# Mutating a minibinder against a DUF1836 domain-containing protein

The target was a DUF1836 domain-containing protein from Erysipelotrichaceae.

Target sequence: MNTNKLQPILESFTYPAYHEIPDVGLYLDQVVKYINSYLQDFPEMQITGSMVSNYVKQKLISSPHKKTYSRDQIAGLIFIATAKTVLSMDHIRMCLSSLDQFDSYEHAYEAFRSMLHEVLSSLMDASHHIVCAATSSPVSQALENIVITVAHKMYLERYFEEYRQEMEENAKKDDSQS

Starting binder sequence: MSRRERLARRLMRAVARYAARNGVTAENDRRLRAAVRLARIFVSSDEGFSEEQVEFVERLLRS

Backbone model:
């Protein structure tokens, strides 16, 4: 198995910048399409309308206003979509309740987004050390560990998807030779 | 012409005009990709889309 195919997918992965997220409100179907448009290579992270409704019911995010979701609600959903692969909903709720330790929701989102991009980039560079802030708070250290765990899981999702595709290609060659 | 069709044409024109007038740079490409992503989502939305949503895409392309 050649892992060179993983590098462009993982290194190019990025979520929208905070100000690229619409601040005018998105309907539920638009939210689902928007978030999943960033997750085409990572189907386990994708969300459904039913999942979003359940997150509202469980009070992980606030109810939509006039059937639309705000920029901050969408940013929260991006975090939930990402973190749900490695954390329980209870632990995600605890993470979300800790957001008041950041200057703003924007600051928390951008820290998460940039850290995930940095860790994913460093996974493909054996000589590169994962960047950690030495003076970070316990909440920031927890975020670092969540992001590192998610990044390794994203790597493994792509690793086994490439493995499956190679198995399917080899099976097709064997069938066509018979 | 329906309101949805007018908004869709307005949205597509804004994207096409930006692409035609601006050179290919990392910043311009990022803005264009963000706008195209939203345009596709809005045009395909079962709930329809609003003038405010079109205005947001236009703001992305101006900044």
């Amino acid at each position: 198995m050649n892992t060179n195919k993983l590098q462009p997918i993982l290194e190019s992965f990025t979520y929208p910048a905070y100000h690229e997220i619409p601040d005018v409100g998105l309907y539920l179907d638009q939210v689902v399409k928007y978030i999943n448009s960033y997750l085409q290579d990572f189907p386990e992270m994708q969300i459904t309308g039913s999942m979003v409704s359940n997150y509202v019911k469980q009070k992980l995010i606030s109810s939509p206003h006039k059937k639309t979701y705000s920029r901050d609600q969408i940013a929260g959903l991006i975090f939930i979509a990402t973190a749900k692969t490695v954390l329980s909903m209870d632990h995600i709720r605890m993470c979300l309740s800790s957001l008041d330790q950041f200057d703003s929701y924007e600051h928390a989102y951008e820290a998460f987004r940039s850290m995930l991009h940095e860790v994913l980039s460093s996974l493909m560079d054996a000589s590169h050390h994962i960047v950690c802030a030495a003076t970070s708070s316990p909440v920031s250290q927890a975020l670092e560990n969540i992001v590192i765990t998610v990044a390794h899981k994203m790597y493994l999702e792509r690793y086994f998807e490439e493995y499956r595709q190679e198995m399917e290609e080899n099976a097709k060659k064997d069938d066509s030779q018979s | 012409m329906s309101r949805r069709e007018r908004l869709a044409r307005r949205l597509m024109r804004a994207v096409a005009r930006y692409a035609a007038r601006n050179g290919v740079t990392a910043e311009n490409d990022r803005r264009l990709r963000a706008a195209v992503r939203l345009a596709r989502i809005f045009v395909s939305s079962d709930e329809g889309f609003s003038e405010e949503q079109v205005e947001f895409v236009e703001r992305l392309l101006r900044s």

All structures and outcomes described here were predicted by a model, and none was measured in an experiment.

## Step 1: Ser44→Thr

The binder mutation Ser44→Thr left the modelled interaction essentially unchanged. Ser44, in helix 2, made a hydrogen bond to target Lys33 through its backbone, and threonine did the same. The side chain took no part in that bond, which may explain why an extra methyl group mattered so little. The starting design remained the parent sequence.

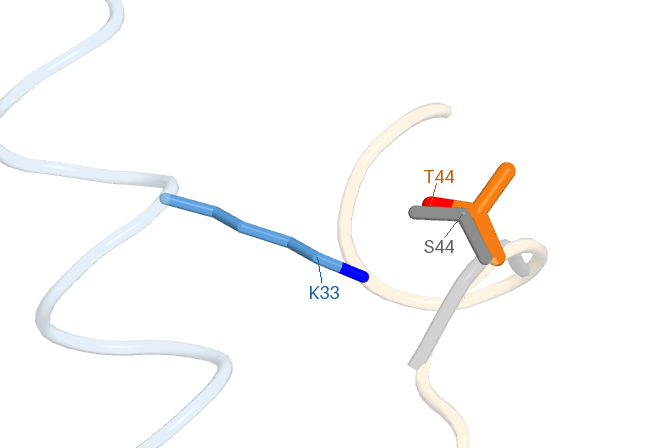
Ser44→Thr beside target Lys33, with the old side chain in gray, the new one in orange and the target's residues in blue. Only one of the repeated predictions is pictured each time, with dashes for its possible hydrogen bonds; some don't hold up in repeat predictions, and the text doesn't count them.

## Step 2: Leu38→Lys

With Leu38→Lys, the design was expected to be a much weaker binder. Leu38, in helix 2, had rested against target Pro22 and Tyr34, whose rings offered a good surface for a nonpolar side chain. The model could not place the lysine variant on the target with confidence, so its contacts were unknown. A likely cause was the cost of bringing a charge into a hydrophobic contact. Leucine was retained.

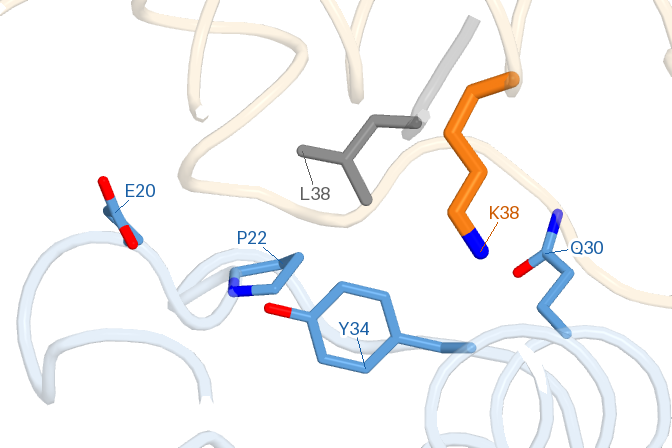
Leu38→Lys, with the variant superimposed on the earlier design's pose, near target Glu20, Pro22, Gln30 and Tyr34.

## Step 3: Ser44→Asn

Ser44→Asn came out level with the parent sequence in the prediction. Asparagine preserved the backbone hydrogen bond to target Lys33, and its amide found no additional partner. As with threonine, the position seemed to contribute through its main chain. The mutation was not adopted.

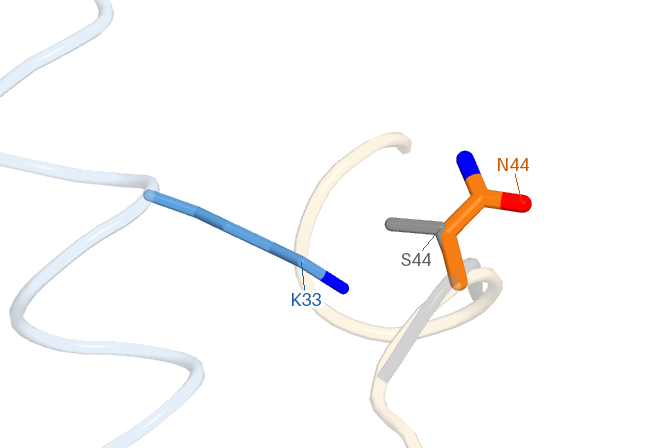
Ser44→Asn shown with target Lys33.

## Step 4: Ile41→Val and Ser50→Arg

Together, Ile41→Val and Ser50→Arg were predicted to stabilize the complex. In helix 2, valine sat against the same target residues as isoleucine had: Gln30, Lys33 and Tyr34. The larger change in contacts came in the loop between the binder's helices 2 and 3, where Ser50 had made no consistent contact. Arg50 reached the target, hydrogen-bonding to the backbone of Val24 and Gly25 and to Tyr27, and also lying against that tyrosine.

Arginine suits an exposed loop of this kind, since it is long and can donate hydrogen bonds in several directions. That made it a plausible source of the gain, although neither mutation was tested alone. The double mutant became the parent sequence.

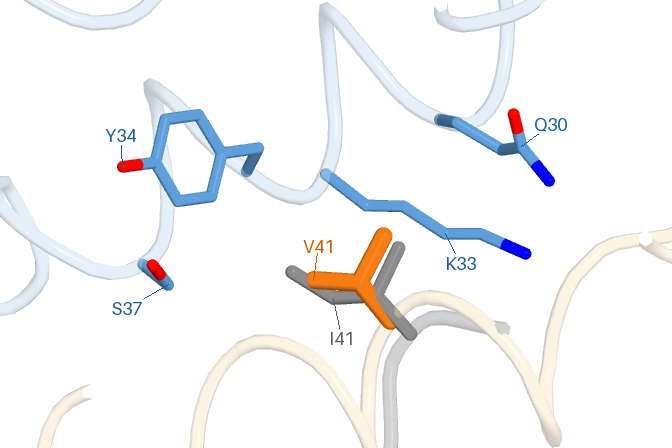
Ile41→Val among target Gln30, Lys33, Tyr34 and Ser37.

## Step 5: Phe42→Lys and Asp46→Ser

The modelled interaction got weaker with Phe42→Lys and Asp46→Ser. Phe42, in helix 2, had pressed against target Leu26 and Gln30, which lysine only grazed. In the binder's loop, Ser46 kept the backbone hydrogen bond to target Asp29, added another hydrogen bond to it, and removed a close approach of negative charges.

Because the serine's contacts looked favorable, losing the aromatic ring was the likelier cause of the decline, though the pair did not separate the effects. Both mutations were discarded.

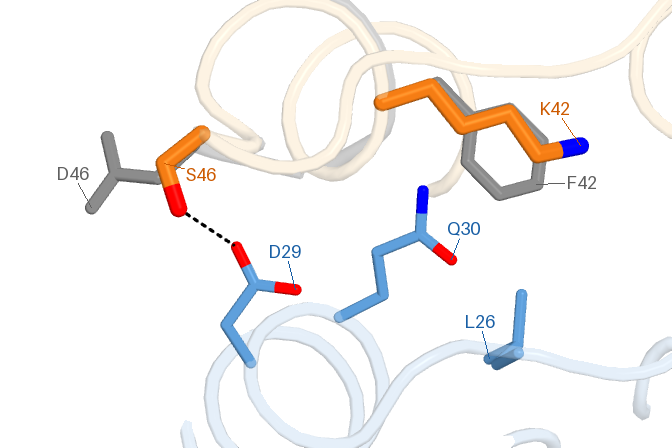
Phe42→Lys and Asp46→Ser with target Leu26, Asp29 and Gln30.

## Step 6: Val41→Tyr

Val41→Tyr was far inferior by the score. Valine had nestled among target Gln30, Lys33 and Tyr34. Tyrosine still touched Lys33 but lost Gln30 and Tyr34, meeting target Ser37 instead. The ring was probably too large for the space that valine and isoleucine had occupied. Valine stayed.

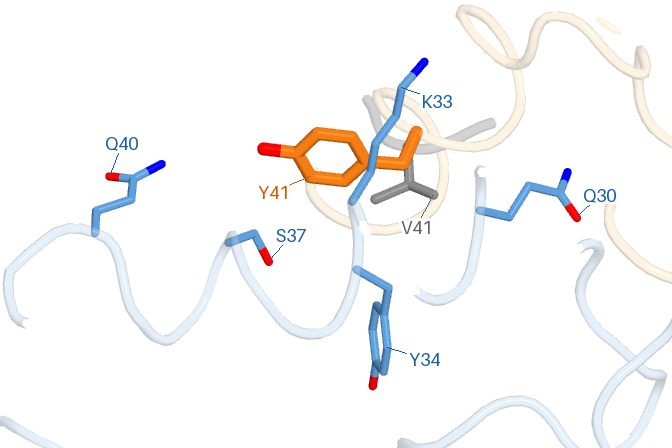
Val41→Tyr alongside target Gln30, Lys33, Tyr34, Ser37 and Gln40.

## Step 7: Ser45→Gln and Phe49→Ser

Two mutations in the binder's loop, Ser45→Gln and Phe49→Ser, were predicted to destabilize the complex severely. Ser45 had hydrogen-bonded to target Asp29 and Gln30, whereas glutamine merely leaned on Gln30. Phe49 had only brushed target Gln30, and serine there made no lasting contact.

The effects spread to neighboring binder residues. Ser44 and Asp46 lost their backbone hydrogen bonds to target Lys33 and Asp29, respectively, and Asp46 no longer sat near that like charge. Val41 gained contact with target Leu26 and a backbone hydrogen bond to Gln30, while Phe42 reached target Val24. This suggested that the loop had shifted, either because glutamine fitted poorly or because Phe49 had supported the binder's own shape. Neither mutation was kept.

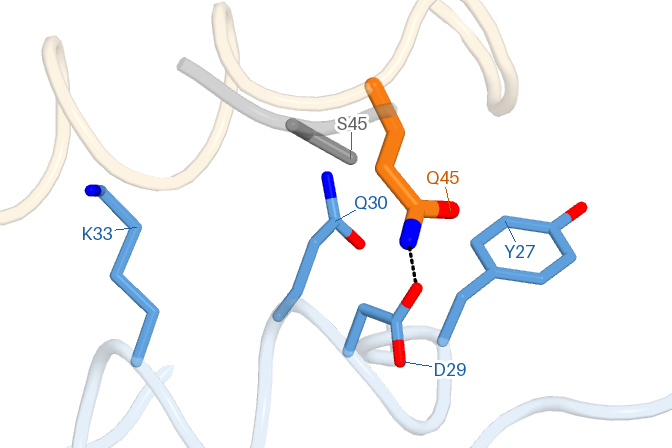
Ser45→Gln near target Tyr27, Asp29, Gln30 and Lys33.

## Step 8: Val41→Thr

Val41→Thr made no clear difference to predicted binding. Threonine held on to target Gln30 and Tyr34 but lost Lys33. In the binder's loop, Glu47 lost contact with target Tyr27, and Asp46 was no longer close to the like charge of target Asp29. Threonine has nearly the branched shape of valine, so the site appeared to accept some polarity if the shape was preserved. The parent sequence kept valine.

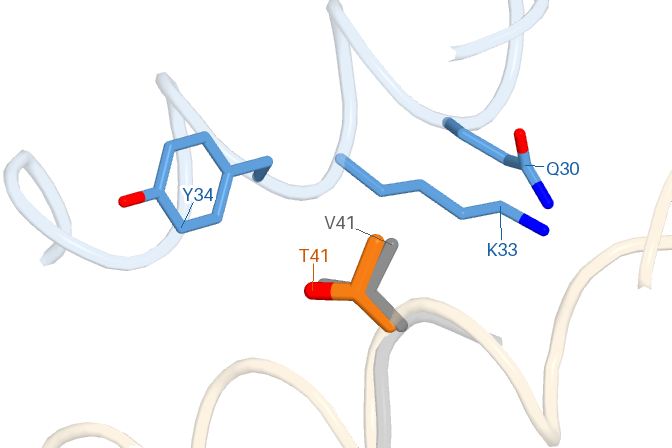
Val41→Thr with target Gln30, Lys33 and Tyr34.

## Step 9: Arg30→His

Arg30→His came out ahead in the prediction. This helix 2 residue made only marginal contact with target Glu20, both before and after the mutation, so the contacts did not explain the gain. In the starting design, Arg30 had formed a salt bridge with Glu20 while lying near target Arg113. A mostly neutral histidine might have eased repulsion from that arginine, but the close approach was already absent in the parent sequence. His30 was carried forward alongside Val41 and Arg50.

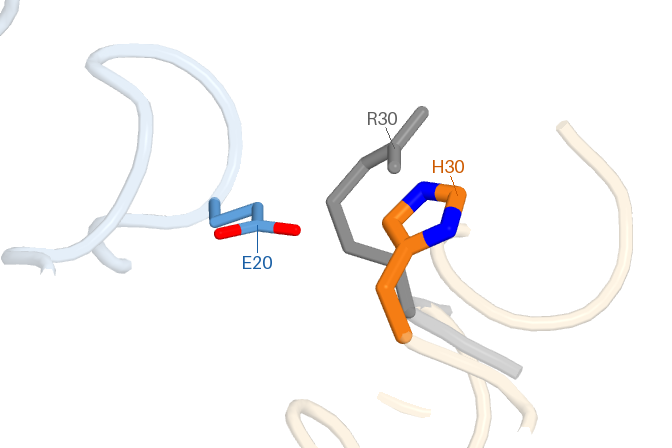
Arg30→His next to target Glu20.

## Step 10: Glu47→Arg

Reversing a loop charge with Glu47→Arg produced a tie by the score. Like glutamate, arginine lay against target Tyr27, but it also brought a positive charge near target Lys67. Elsewhere, binder Ala34 gained contact with target Glu20, and Ser45 gained a hydrogen bond to target Gln30. These changes may have offset each other, or the position may simply have been insensitive to charge. Glutamate was retained.

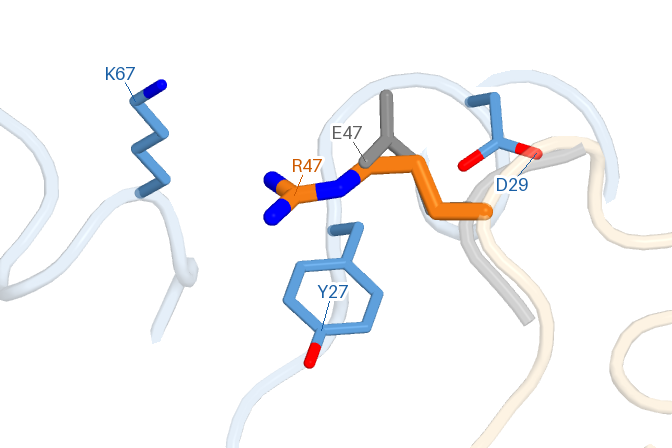
Glu47→Arg with target Tyr27, Asp29 and Lys67.

## Step 11: Glu52→Pro

The design carrying Glu52→Pro was expected to bind about as well as the parent sequence. Both residues touched target Val24, a nonpolar contact with no need for a carboxylate. Proline often disrupts helices, but position 52 lay near the start of helix 3, where it is usually easier to accommodate. The parent sequence did not change.

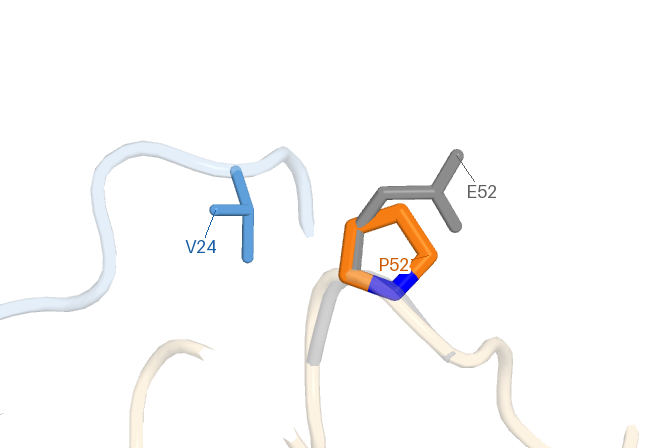
Glu52→Pro beside target Val24.

## Step 12: Arg37→Ala and Ser45→Gly

Arg37→Ala combined with Ser45→Gly came out behind in the prediction. Binder Arg37, in helix 2, had stretched across target Tyr34, Ser37 and Tyr38, hydrogen-bonding to Tyr38 and to both the backbone and side chain of Ser37. Alanine kept only a contact with Tyr38. In the loop, glycine gave up serine's hydrogen bond to target Asp29 and its contact with Gln30, and just skimmed Lys33.

Binder Ala34 gained contact with target Glu20, apparently too little to compensate. Both mutations removed hydrogen bonds, so either could have contributed to the loss. The pair was dropped.

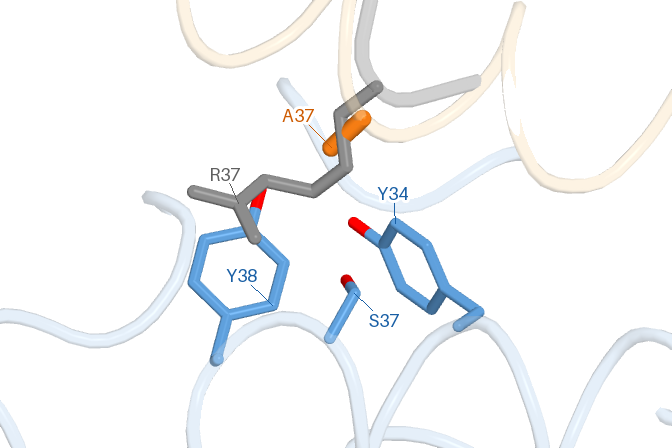
Arg37→Ala facing target Tyr34, Ser37 and Tyr38.

## Step 13: Arg37→Tyr and Phe56→Tyr

After Arg37→Tyr and Phe56→Tyr, the modelled interaction got much weaker. Binder Tyr37 touched only target Tyr38 and made none of arginine's hydrogen bonds. In helix 3, Phe56 had covered the target stretch from Glu20 to Val24, but tyrosine contacted only Pro22 and Val24.

Other binder residues also lost contacts with the target: Arg50 its hydrogen bond to Tyr27, Arg59 its salt bridge with Asp23, and Leu60 its contact with Glu20. Glu47 newly touched target Asp29. The added hydroxyl at position 56 may have displaced helix 3, but its effect could not be separated from the loss of Arg37. Both mutations were rejected.

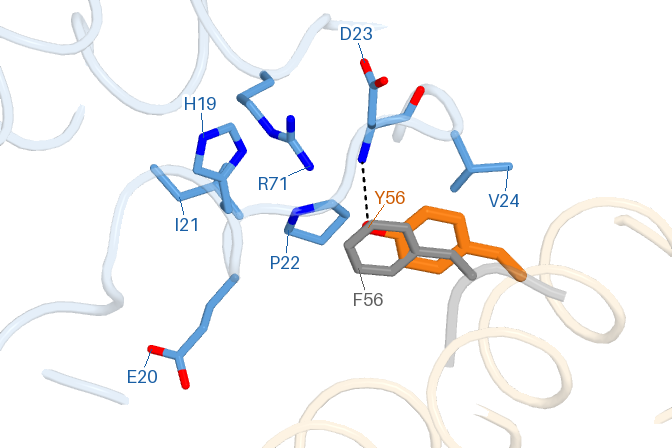
Phe56→Tyr with target His19, Glu20, Ile21, Pro22, Asp23, Val24 and Arg71.

## Step 14: Ser44→Thr

Ser44→Thr, now made in the parent sequence containing His30, Val41 and Arg50, was again neutral in the prediction. The backbone hydrogen bond to target Lys33 persisted, as it had in step 1, consistent with a side chain that contributed little. Serine stayed.

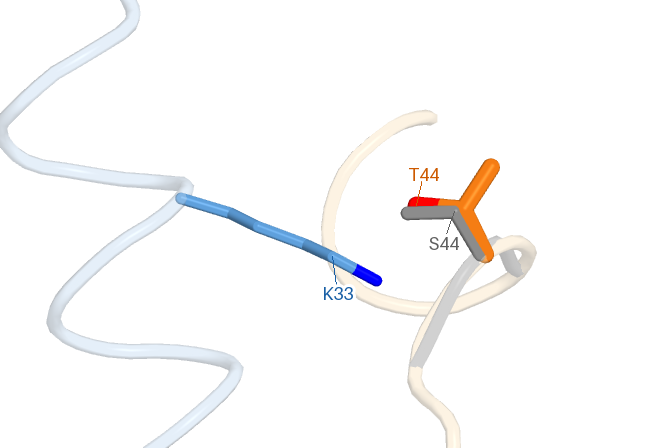
Ser44→Thr next to target Lys33.

## Step 15: Val41→Gln

Val41→Gln was expected to give a far weaker binder. Glutamine stayed against target Lys33 and Tyr34 but lost Gln30, as tyrosine had in step 6. Polarity alone was an unlikely explanation, since threonine had been tolerated. Isoleucine, valine and threonine all branch at the β-carbon and all contacted Gln30, which suggested that the site preferred compact bulk close to the binder's backbone. Valine was kept.

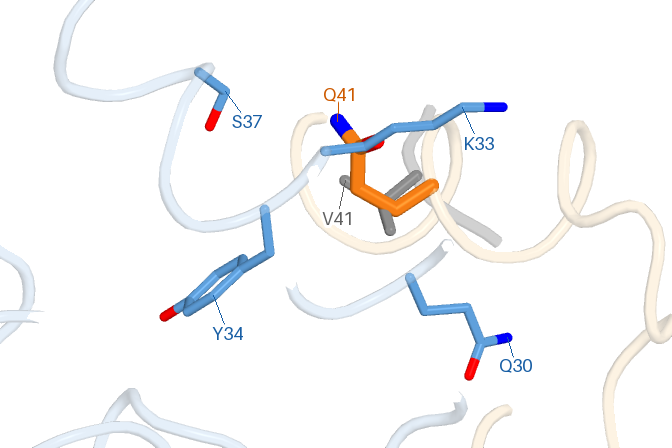
Val41→Gln among target Gln30, Lys33, Tyr34 and Ser37.

## Step 16: Ser44→Met and Glu47→Asp

The pair Ser44→Met and Glu47→Asp neither stabilized nor destabilized the predicted complex appreciably. Met44 lost the backbone hydrogen bond to target Lys33 and only brushed that residue. The shorter Asp47 no longer reached target Tyr27 and made slight contact with Asp29. Meanwhile, binder Ser45 gained a hydrogen bond to target Gln30, and Asp46 formed a salt bridge with target Lys33. The loop seemed able to trade some of its contacts for others. Neither mutation was adopted.

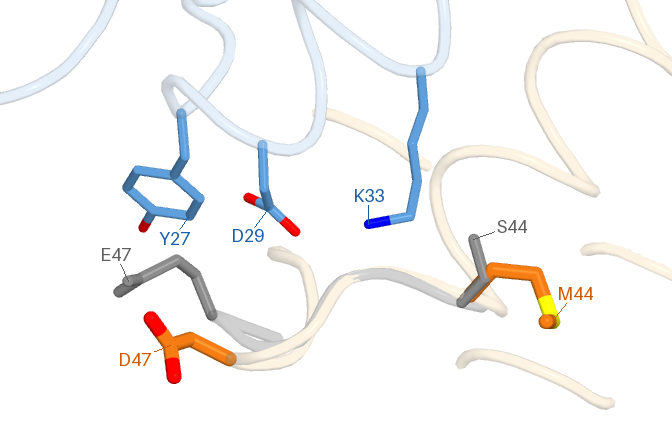
Ser44→Met and Glu47→Asp with target Tyr27, Asp29 and Lys33.

## Step 17: His30→Arg and Asp46→Glu

His30→Arg with Asp46→Glu was about equal to the parent sequence by the score. Where histidine had scarcely reached target Glu20, arginine formed a salt bridge with it and hydrogen-bonded to the backbone of target Tyr15, but also approached the like charge of target Arg113. Glu46 kept the backbone hydrogen bond to target Asp29 without the close approach of negative charges. Binder Ala34 gained contact with target Glu20.

Since histidine had outperformed arginine in step 9, Glu46 may have compensated for the reversion, but it was never tested alone. The parent sequence was retained.

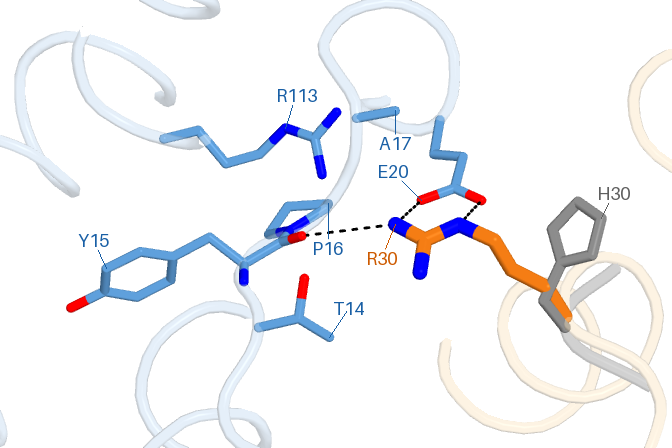
His30→Arg near target Thr14, Tyr15, Pro16, Ala17, Glu20 and Arg113.

## The final design

The best design was the parent sequence established in step 9, carrying Arg30→His, Ile41→Val and Ser50→Arg. It was expected to be a much stronger binder than the starting design, and its interface was predicted with confidence.

Final binder sequence: MSRRERLARRLMRAVARYAARNGVTAENDHRLRAAVRLARVFVSSDEGFREEQVEFVERLLRS

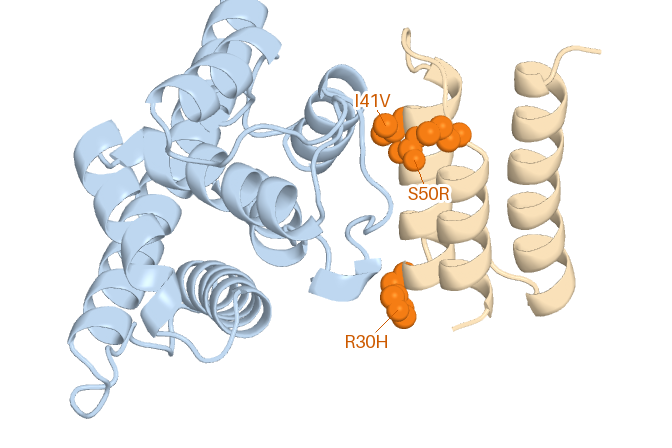
The whole final complex, with the target in pale blue, the binder in pale orange and the side chains that differ from the start as orange spheres.

## What the predictions favored against this target

The predictions favored a nonpolar center on the binder: Leu38 against target Pro22 and Tyr34, Phe42 against target Leu26 and Gln30, and Phe56 along target Glu20 to Val24. Binder position 41 did best with a compact, β-branched side chain beside target Gln30 and Tyr34.

Around this center, the favored designs had hydrogen-bonding side chains. Binder Arg37 engaged target Ser37 and Tyr38, Ser45 bonded to target Asp29, and Arg50 reached target Val24, Gly25 and Tyr27. Binder Gln53, bonded to target Gly25 and Gln30, and Arg59, paired with target Asp23, also belonged to the interface but were never mutated. Histidine was preferred at binder position 30 for unclear reasons, while positions 44, 47 and 52 tolerated the substitutions tried.

The clearest things to avoid were lysine at binder position 38 and tyrosine or glutamine at 41. The predictions also argued against lysine at 42, tyrosine at 56, and replacing Arg37, Ser45 or Phe49, although that evidence came only from paired mutations.